Designing an antibody against bacterial ribosomal protein uS8

A tyrosine ends the chain of uS8, a protein of the bacterial small ribosomal subunit, and its ring lies in the site this antibody Fv addresses. Nearby are a leucine-bearing loop and helices carrying lysine and arginine. All structures and binding outcomes here are computer predictions, not measurements.

The target sequence is: MNTDPIADFLTRVRNASSARKKVVEIPASNTKKAMTKILFEKGYISNYKFEEDDKQGVIKIALKYNPSTKTPAITKLQRISSPGLRKYSNSKELPRVLNGLGIAIVSTSKGVVTDKEARTQNIGGEVLCYVY

The starting design is: VH: DVQLQESGPSLVKPSQTLSLTCSVTGDSESAPIISWIRKFPGNRLEYMGYVFLSGRTKYNPSLKSRISITRDTSKNQYYLDLNSVTTEDTATYYCANAQFDYWGQGTLVTVSA VL: DIVLTQSPATLSVTPGNSVSLSCRASQSIIDDLHWYQQKSHESPRLLIKAADELASGIPSRFSGSGSGTDFTLSINSVETEDFGMYFCQQALTFPLTFGGGTKLEIK

Backbone model:
Amino acid sequence: MNTDPIADFLTRVRNASSARKKVVEIPASNTKKAMTKILFEKGYISNYKFEEDDKQGVIKIALKYNPSTKTPAITKLQRISSPGLRKYSNSKELPRVLNGLGIAIVSTSKGVVTDKEARTQNIGGEVLCYVY
Amino acid sequence: DVQLQESGPSLVKPSQTLSLTCSVTGDSESAPIISWIRKFPGNRLEYMGYVFLSGRTKYNPSLKSRISITRDTSKNQYYLDLNSVTTEDTATYYCANAQFDYWGQGTLVTVSA
Amino acid sequence: DIVLTQSPATLSVTPGNSVSLSCRASQSIIDDLHWYQQKSHESPRLLIKAADELASGIPSRFSGSGSGTDFTLSINSVETEDFGMYFCQQALTFPLTFGGGTKLEIK
């Protein structure tokens, strides 16, 4: 039983990145797909693909590493809101990760966005995770 | 607690490469990003760019073709290289953490013939 | 790049009096504006985060306000250790940019 699918998503990406894997496969959901797009747009992963299967579908993520040092592009994936303790914030109080050089991924009424996008739209939401 | 300290030459000739080191001591894992900032004569500050612990970088577009920021994980040191300098690159150079609540003392670099 | 314009360039004040320093952004930065103090021969010191949040260890006589494009740093009852340069800095859009500074000096 997976009681926190977002934590599972973050753990699979974190573990694959730490193991220096080229690709990680994760069962899809709309929230996970939106999070994946943000990770790509912000330069944390090199590519992604959504594939259909006879279930919910699969997200394939091509992980990103520094070509010289081989270190992962992702430094930290920190789960913030969880089923046991949800974390909500209005637009004013949304966290600023590393003075804006990292991101918080926020689930809002307008979709899954970054903390900066949420502040720009003056909307709050559930703070899913920090990435940096 | 983190401490940062810049080091390198105080005088560089035009057309050469300015190379500086930021040494990080203390809890370096709490400083996942090191930024370089410079202060020109006349008190103008310019953000130059950053490097993550992962080696990922981003540079001010004004410096993009000339700047390189790198790190040596074994030494907890971060490096700034600025190529093809001119007298307009004369400034005090600082390294800082991502939150800008810890700064090095700064090092004045003069570019002159 | 987002331009931050600070005014006045120099502000002379007698210790004990209060002052306000202005920072104006060329486009909305919402509340992603930060204030720093720099005394002679020292590194910048973070005073105010996100327009109005006092940084750790900063005396309560400092306060910040504003949003959008107009921001103010206020110093209640200026003390002699407060003289120096003050800079604003925006963190909404890369590259991060700083204002030109306000020099606070003894009258």

Numbering runs sequentially along each chain, without an antibody numbering scheme. Binder residues are marked heavy-chain or light-chain, and unmarked residues are the target's. At the start, the heavy chain covers Leu98, Leu101 and Tyr132, while light-chain aspartates face Lys92, Arg96 and Arg119. Each step modifies, and is compared with, the best design so far.

Step 1 combines heavy-chain F100S, in CDR-H3, with light-chain D52F, in CDR-L2. The phenylalanine grazes Asn99, and the aspartate forms a salt bridge with Lys92. The pair is predicted to be harmful and is dropped. No reliable pose emerges, but losing a charge partner for the lysine is a plausible cause.

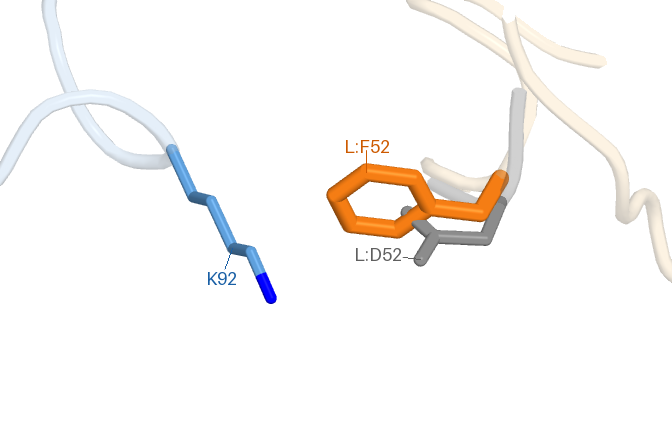
Light-chain D52F beside Lys92, with the old side chain gray, the new one orange and the target blue. These views use one predicted model apiece and draw its polar contacts as dashes; the description keeps to bonds found in a majority of the models.

Step 2 makes heavy-chain S54T/R56D, in CDR-H2, and light-chain D31E, in CDR-L1. The serine's backbone hydrogen-bonds to Thr71, the arginine rests against Tyr44, and the aspartate pairs with Lys92 and Arg96. The prediction is harmful, so the starting design stays. The variant cannot be placed with confidence, leaving added branching, charge reversal and a longer acid all as suspects.

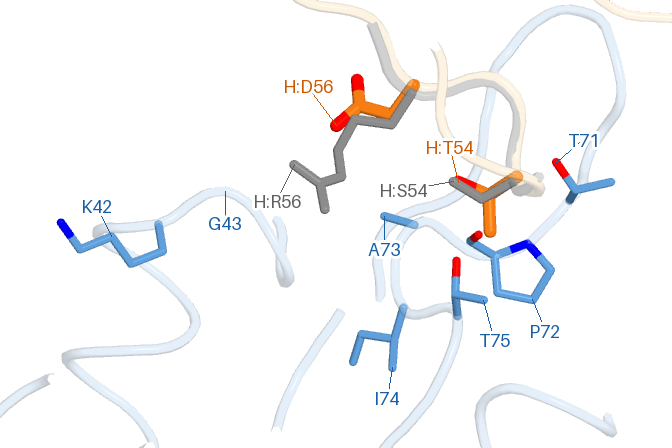
Heavy-chain S54T/R56D laid onto the earlier pose, near Lys42, Gly43 and Thr71 through Thr75.

Step 3 tries heavy-chain S54N with light-chain I30V. The serine has its backbone bond to Thr71, and the CDR-L1 isoleucine lies against Arg119 and Thr120. Predicted to be helpful, both substitutions are kept. The valine preserves those contacts, while the asparagine nestles against Thr75 and hydrogen-bonds to it. Heavy-chain Phe52 and Arg56 also reach Thr75, the arginine leaving Tyr44, so the gain may come from CDR-H2 settling onto this strand.

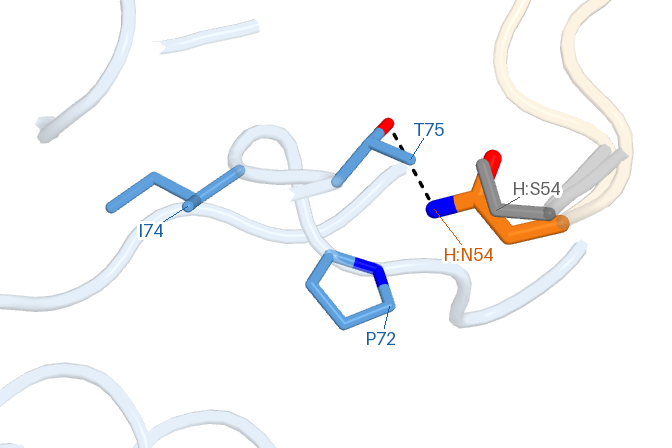
Heavy-chain S54N near Pro72, Ile74 and Thr75, with the old binder laid onto the new pose.

Step 4 makes heavy-chain Y50N/L53F/A98P. In CDR-H2, the tyrosine contacts Leu101 and the leucine has no lasting partner. The CDR-H3 alanine touches Leu98 and bonds to Asn99 through its backbone. This set is predicted to be very helpful and carries forward. The new phenylalanine spreads over Thr75, Lys76 and Tyr132, while the asparagine and proline retain their predecessors' contacts. Extra buried surface and a stiffer CDR-H3 could both contribute.

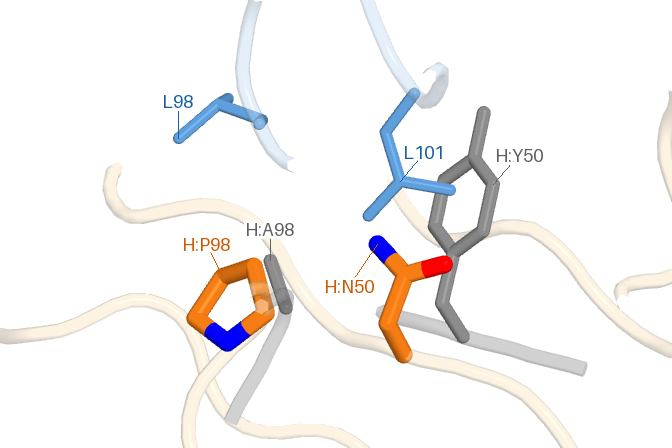
Heavy-chain A98P and Y50N with Leu98 and Leu101.

Step 5 pairs heavy-chain N54T with light-chain L92I, in CDR-L3. The asparagine bonds to Thr75, and the leucine leans on Lys116. The change is predicted to be very harmful and is discarded. Both new residues keep those partners, and the isoleucine adds a backbone bond, but heavy-chain Ile33 and Phe53 lose Tyr132. Side chains that branch next to the backbone may shift these loops, though the contacts do not settle the cause.

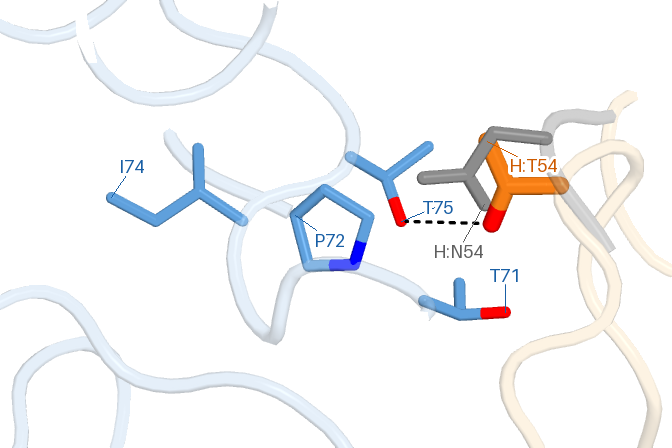
Heavy-chain N54T near Thr71, Pro72, Ile74 and Thr75.

Step 6 brings heavy-chain I33A, in CDR-H1, and light-chain L92Q. The isoleucine contacts Leu98 and Tyr132, and the leucine contacts Lys116. Together they are predicted to be helpful, and both stay. The alanine makes no stable contact, but neighboring heavy-chain Pro32 takes over both partners, perhaps because it has more room. The glutamine's backbone bonds to Lys116. The gain comes even though heavy-chain Phe53 leaves Tyr132 and light-chain Asp32 leaves Arg119.

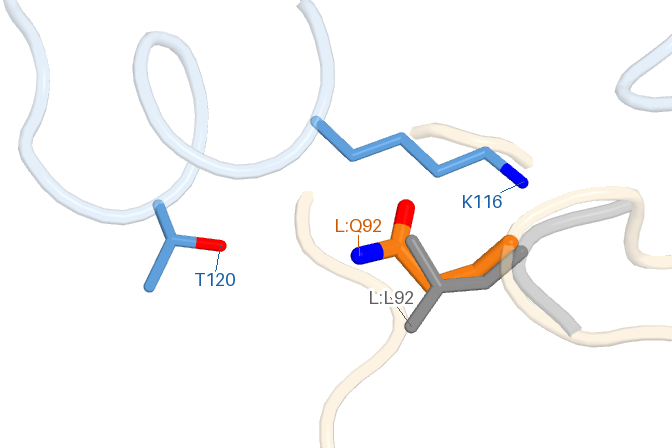
Light-chain L92Q with Lys116 and Thr120.

Step 7 makes light-chain A50V/D52A in CDR-L2. Both original residues hold Lys92, the alanine through its backbone and the aspartate by a salt bridge. The predicted effect is harmful, and neither is kept. The valine lies against Arg96 instead, and the new alanine finds no partner. Giving up both links to Lys92 probably costs more than a nonpolar contact returns.

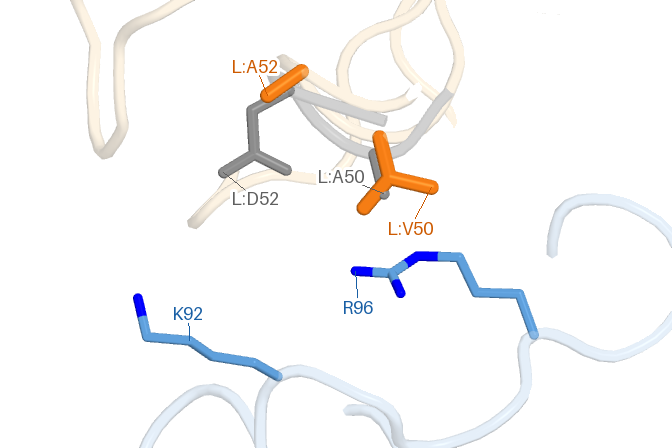
Light-chain A50V/D52A with Lys92 and Arg96.

Step 8 joins heavy-chain P98S to light-chain D32I/Q89N. The proline engages Leu98 and Asn99, the CDR-L1 aspartate pairs with Arg96, and the CDR-L3 glutamine brushes Asn99. Predicted to be very harmful, the set is rejected. There is no dependable pose to inspect, but it plausibly suffers from a more polar neighbor for Leu98 and a missing countercharge for Arg96.

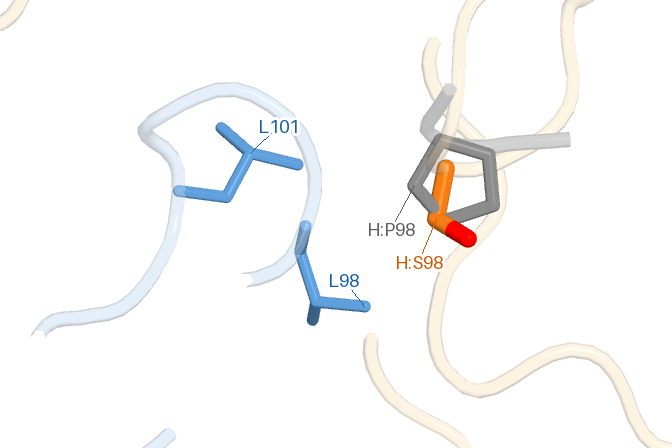
Heavy-chain P98S with Leu98 and Leu101.

Step 9 tests heavy-chain N50D with light-chain D31Y. The asparagine adjoins Leu101, and the aspartate bridges Lys92 and Arg96. This pair is predicted to be strongly harmful and is set aside. The tyrosine rests on Lys92 but cannot replace the salt bridges, although light-chain Asp32 regains Arg119. The new aspartate still meets Leu101, and a charge beside that nonpolar side chain is probably costly to shield from water.

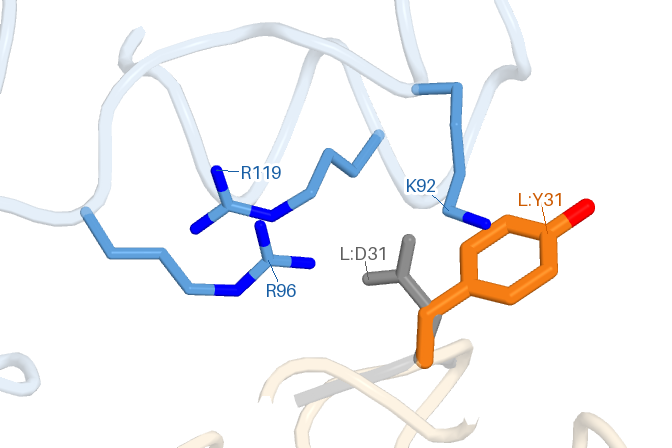
Light-chain D31Y with Lys92, Arg96 and Arg119.

Step 10 alters CDR-L3 with light-chain Q89A/A91K/F94W. The glutamine skims Asn99, the alanine touches Asn99 and bonds through its backbone to Lys116, and the phenylalanine covers Leu101. The result is predicted to be very harmful, so none is retained. The lysine adds a hydrogen bond to Asn99, but the new alanine has no steady partner and the tryptophan hardly reaches Leu101. Poorer leucine coverage and positive charge near a basic surface may outweigh the added bond.

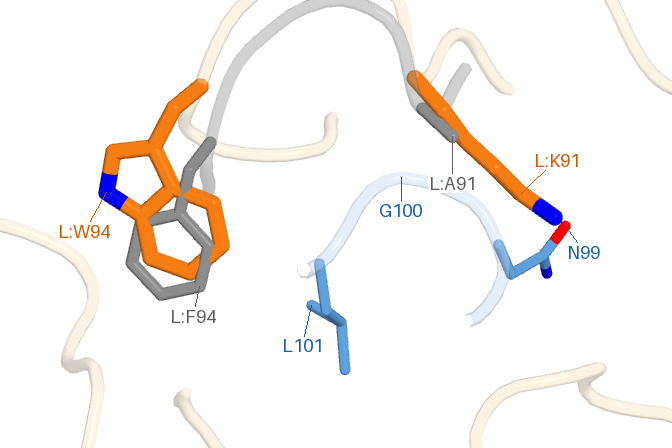
Light-chain A91K/F94W with Asn99, Gly100 and Leu101.

Step 11 combines heavy-chain S35W, in CDR-H1, with light-chain A50R/L96M. The serine grazes Leu101, the alanine's backbone bonds to Lys92, and the CDR-L3 leucine grazes Asn99. The combination is predicted to be very harmful and is dropped. The tryptophan reaches Leu98 and Leu101, and the methionine changes little. The arginine bonds to the backbone of Lys92 and Leu94 but sits close to Arg119. Repulsion or crowding may explain why added contacts do not pay.

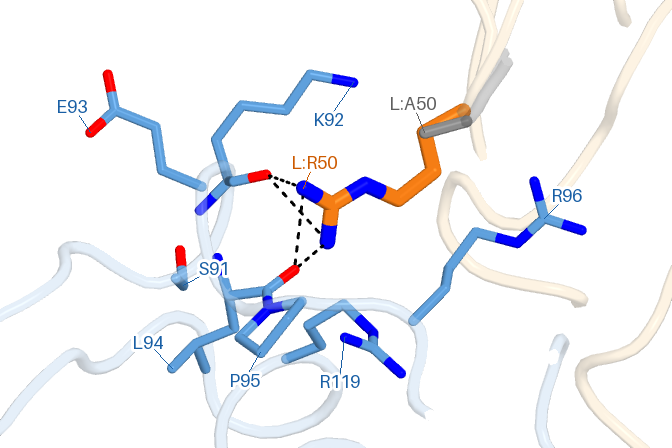
Light-chain A50R with Ser91 through Arg96, and Arg119.

Step 12 makes heavy-chain F52I and light-chain V30L/D32A. The CDR-H2 phenylalanine spans Thr75, Leu98, Leu101 and Tyr132, the valine meets Arg119 and Thr120, and the aspartate pairs with Arg96. The prediction is very harmful, and the best design so far stands. No trustworthy pose results. Isoleucine probably cannot match the ring's reach, and alanine cannot form the salt bridge.

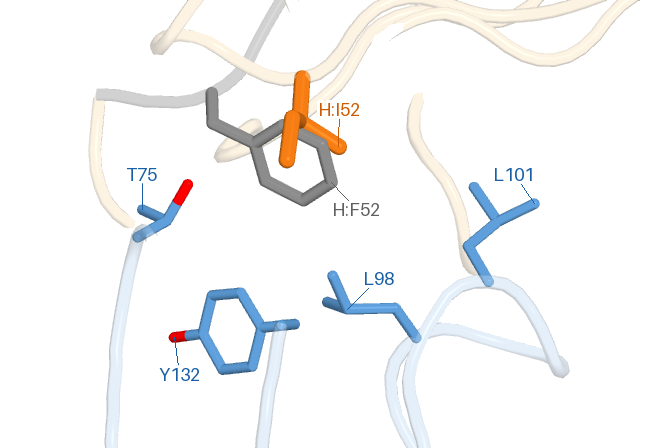
Heavy-chain F52I with Thr75, Leu98, Leu101 and Tyr132.

Step 13 tries heavy-chain S35K/F100Y with light-chain D52G. The serine and phenylalanine lightly touch Leu101 and Asn99 respectively, and the aspartate pairs with Lys92. These substitutions are predicted to be very harmful and go no further. The tyrosine contacts Asn99 more fully, but the glycine leaves Lys92 and the lysine lies against Leu101, which loses light-chain Phe94. A lost salt bridge and a charge beside the leucine are likely liabilities.

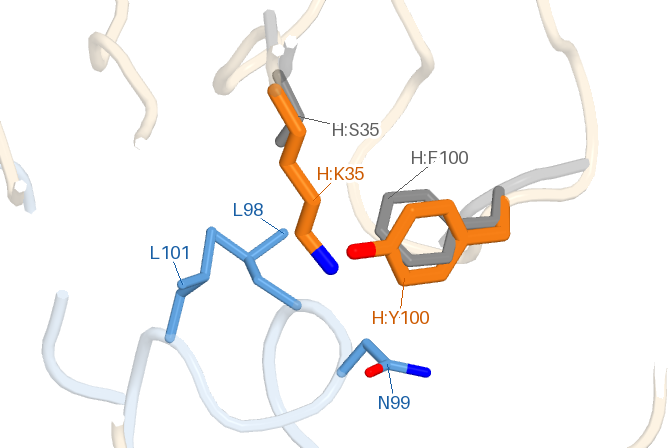
Heavy-chain S35K/F100Y with Leu98, Asn99 and Leu101.

Step 14 makes heavy-chain A31I/Q99D/F100L. The CDR-H1 alanine has no lasting contact. In CDR-H3, the glutamine brushes Leu98 and Asn99, and the phenylalanine brushes Asn99. The set is predicted to be helpful and is adopted. The aspartate hydrogen-bonds to the backbone of Asn99, and heavy-chain Phe53 regains Lys76 and Tyr132. The isoleucine and leucine add no contacts, so the new bond is an appealing explanation, though indirect effects remain possible.

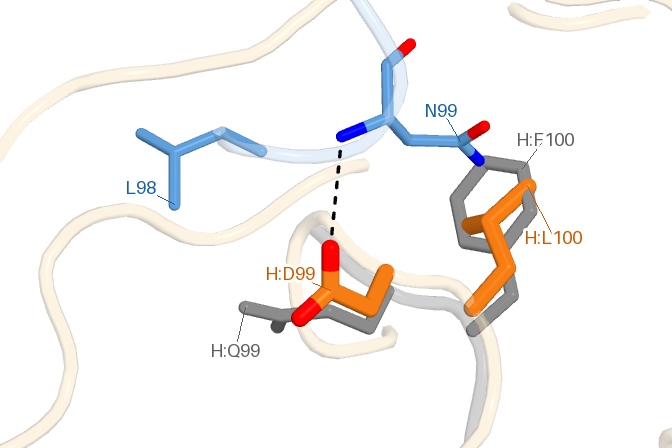
Heavy-chain Q99D/F100L with Leu98 and Asn99.

Step 15 makes heavy-chain S35T/P98F/L100V. The serine and leucine have marginal contacts with Leu101 and Asn99 respectively, while the proline touches Leu98 and bonds through its backbone to Asn99. Predicted to be very harmful, all are discarded. The threonine changes little and the valine loses contact. The phenylalanine lies against Asn99 alone, and both it and heavy-chain Asp99 lack the earlier hydrogen bonds, suggesting that the ring distorts CDR-H3.

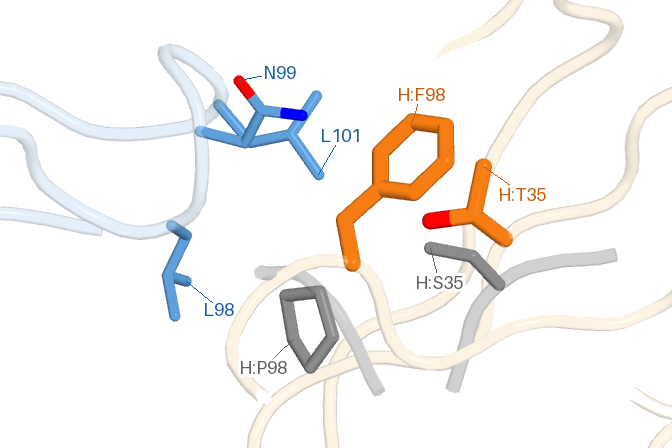
Heavy-chain P98F and S35T with Leu98, Asn99 and Leu101.

Step 16 joins heavy-chain F52T/D99Y to light-chain F94M. The heavy-chain phenylalanine spans Thr75, Leu98, Leu101 and Tyr132, the aspartate bonds to the backbone of Asn99, and the light-chain phenylalanine covers Leu101. The outcome is predicted to be very harmful, and the set is dropped. The methionine keeps Leu101 and the tyrosine engages Leu98 and Asn99, but the threonine holds only Thr75. Its new hydrogen bond there probably cannot repay the lost nonpolar cover.

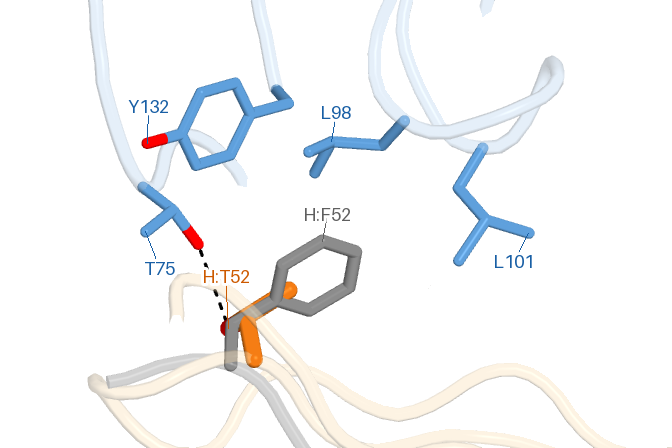
Heavy-chain F52T with Thr75, Leu98, Leu101 and Tyr132.

The best design overall comes from step 14. It carries heavy-chain A31I/I33A/Y50N/L53F/S54N/A98P/Q99D/F100L and light-chain I30V/L92Q, has a confidently modelled interface, and is predicted to bind far better than the start.

Its sequence is: VH: DVQLQESGPSLVKPSQTLSLTCSVTGDSESIPAISWIRKFPGNRLEYMGNVFFNGRTKYNPSLKSRISITRDTSKNQYYLDLNSVTTEDTATYYCANPDLDYWGQGTLVTVSA VL: DIVLTQSPATLSVTPGNSVSLSCRASQSIVDDLHWYQQKSHESPRLLIKAADELASGIPSRFSGSGSGTDFTLSINSVETEDFGMYFCQQAQTFPLTFGGGTKLEIK

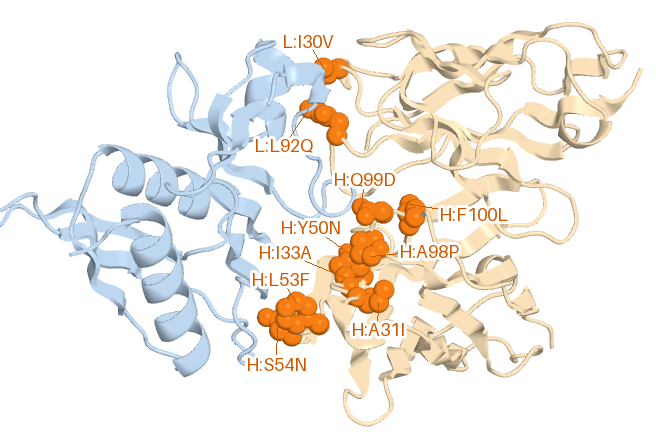
The final complex, with the target pale blue, the binder pale orange and side chains that differ from the start as orange spheres.

No substitution was tested alone, so these preferences are inferences. Over Leu98, Leu101, Tyr132 and the neighboring strand, the predictions favor nonpolar rings: heavy-chain Pro32, Phe52, Phe53 and Pro98, and light-chain Phe94. They favor hydrogen-bonding partners around that patch, with heavy-chain Asn54 at Thr75, heavy-chain Asp99 at Asn99, and the backbone of light-chain Ala91 and Gln92 at Lys116. Lys92 and Arg96 are best met by aspartates at light-chain positions 31, 32 and 52, since every variant replacing one is predicted to be harmful.

The predictions argue against charge beside Leu101, added positive charge near the basic helices, and threonine at heavy-chain position 54. They also disfavor enlarging heavy-chain Ser35 or light-chain Ala50 and Ala91. An added hydrogen bond seems a poor trade here when it costs nonpolar cover or brings like charges together.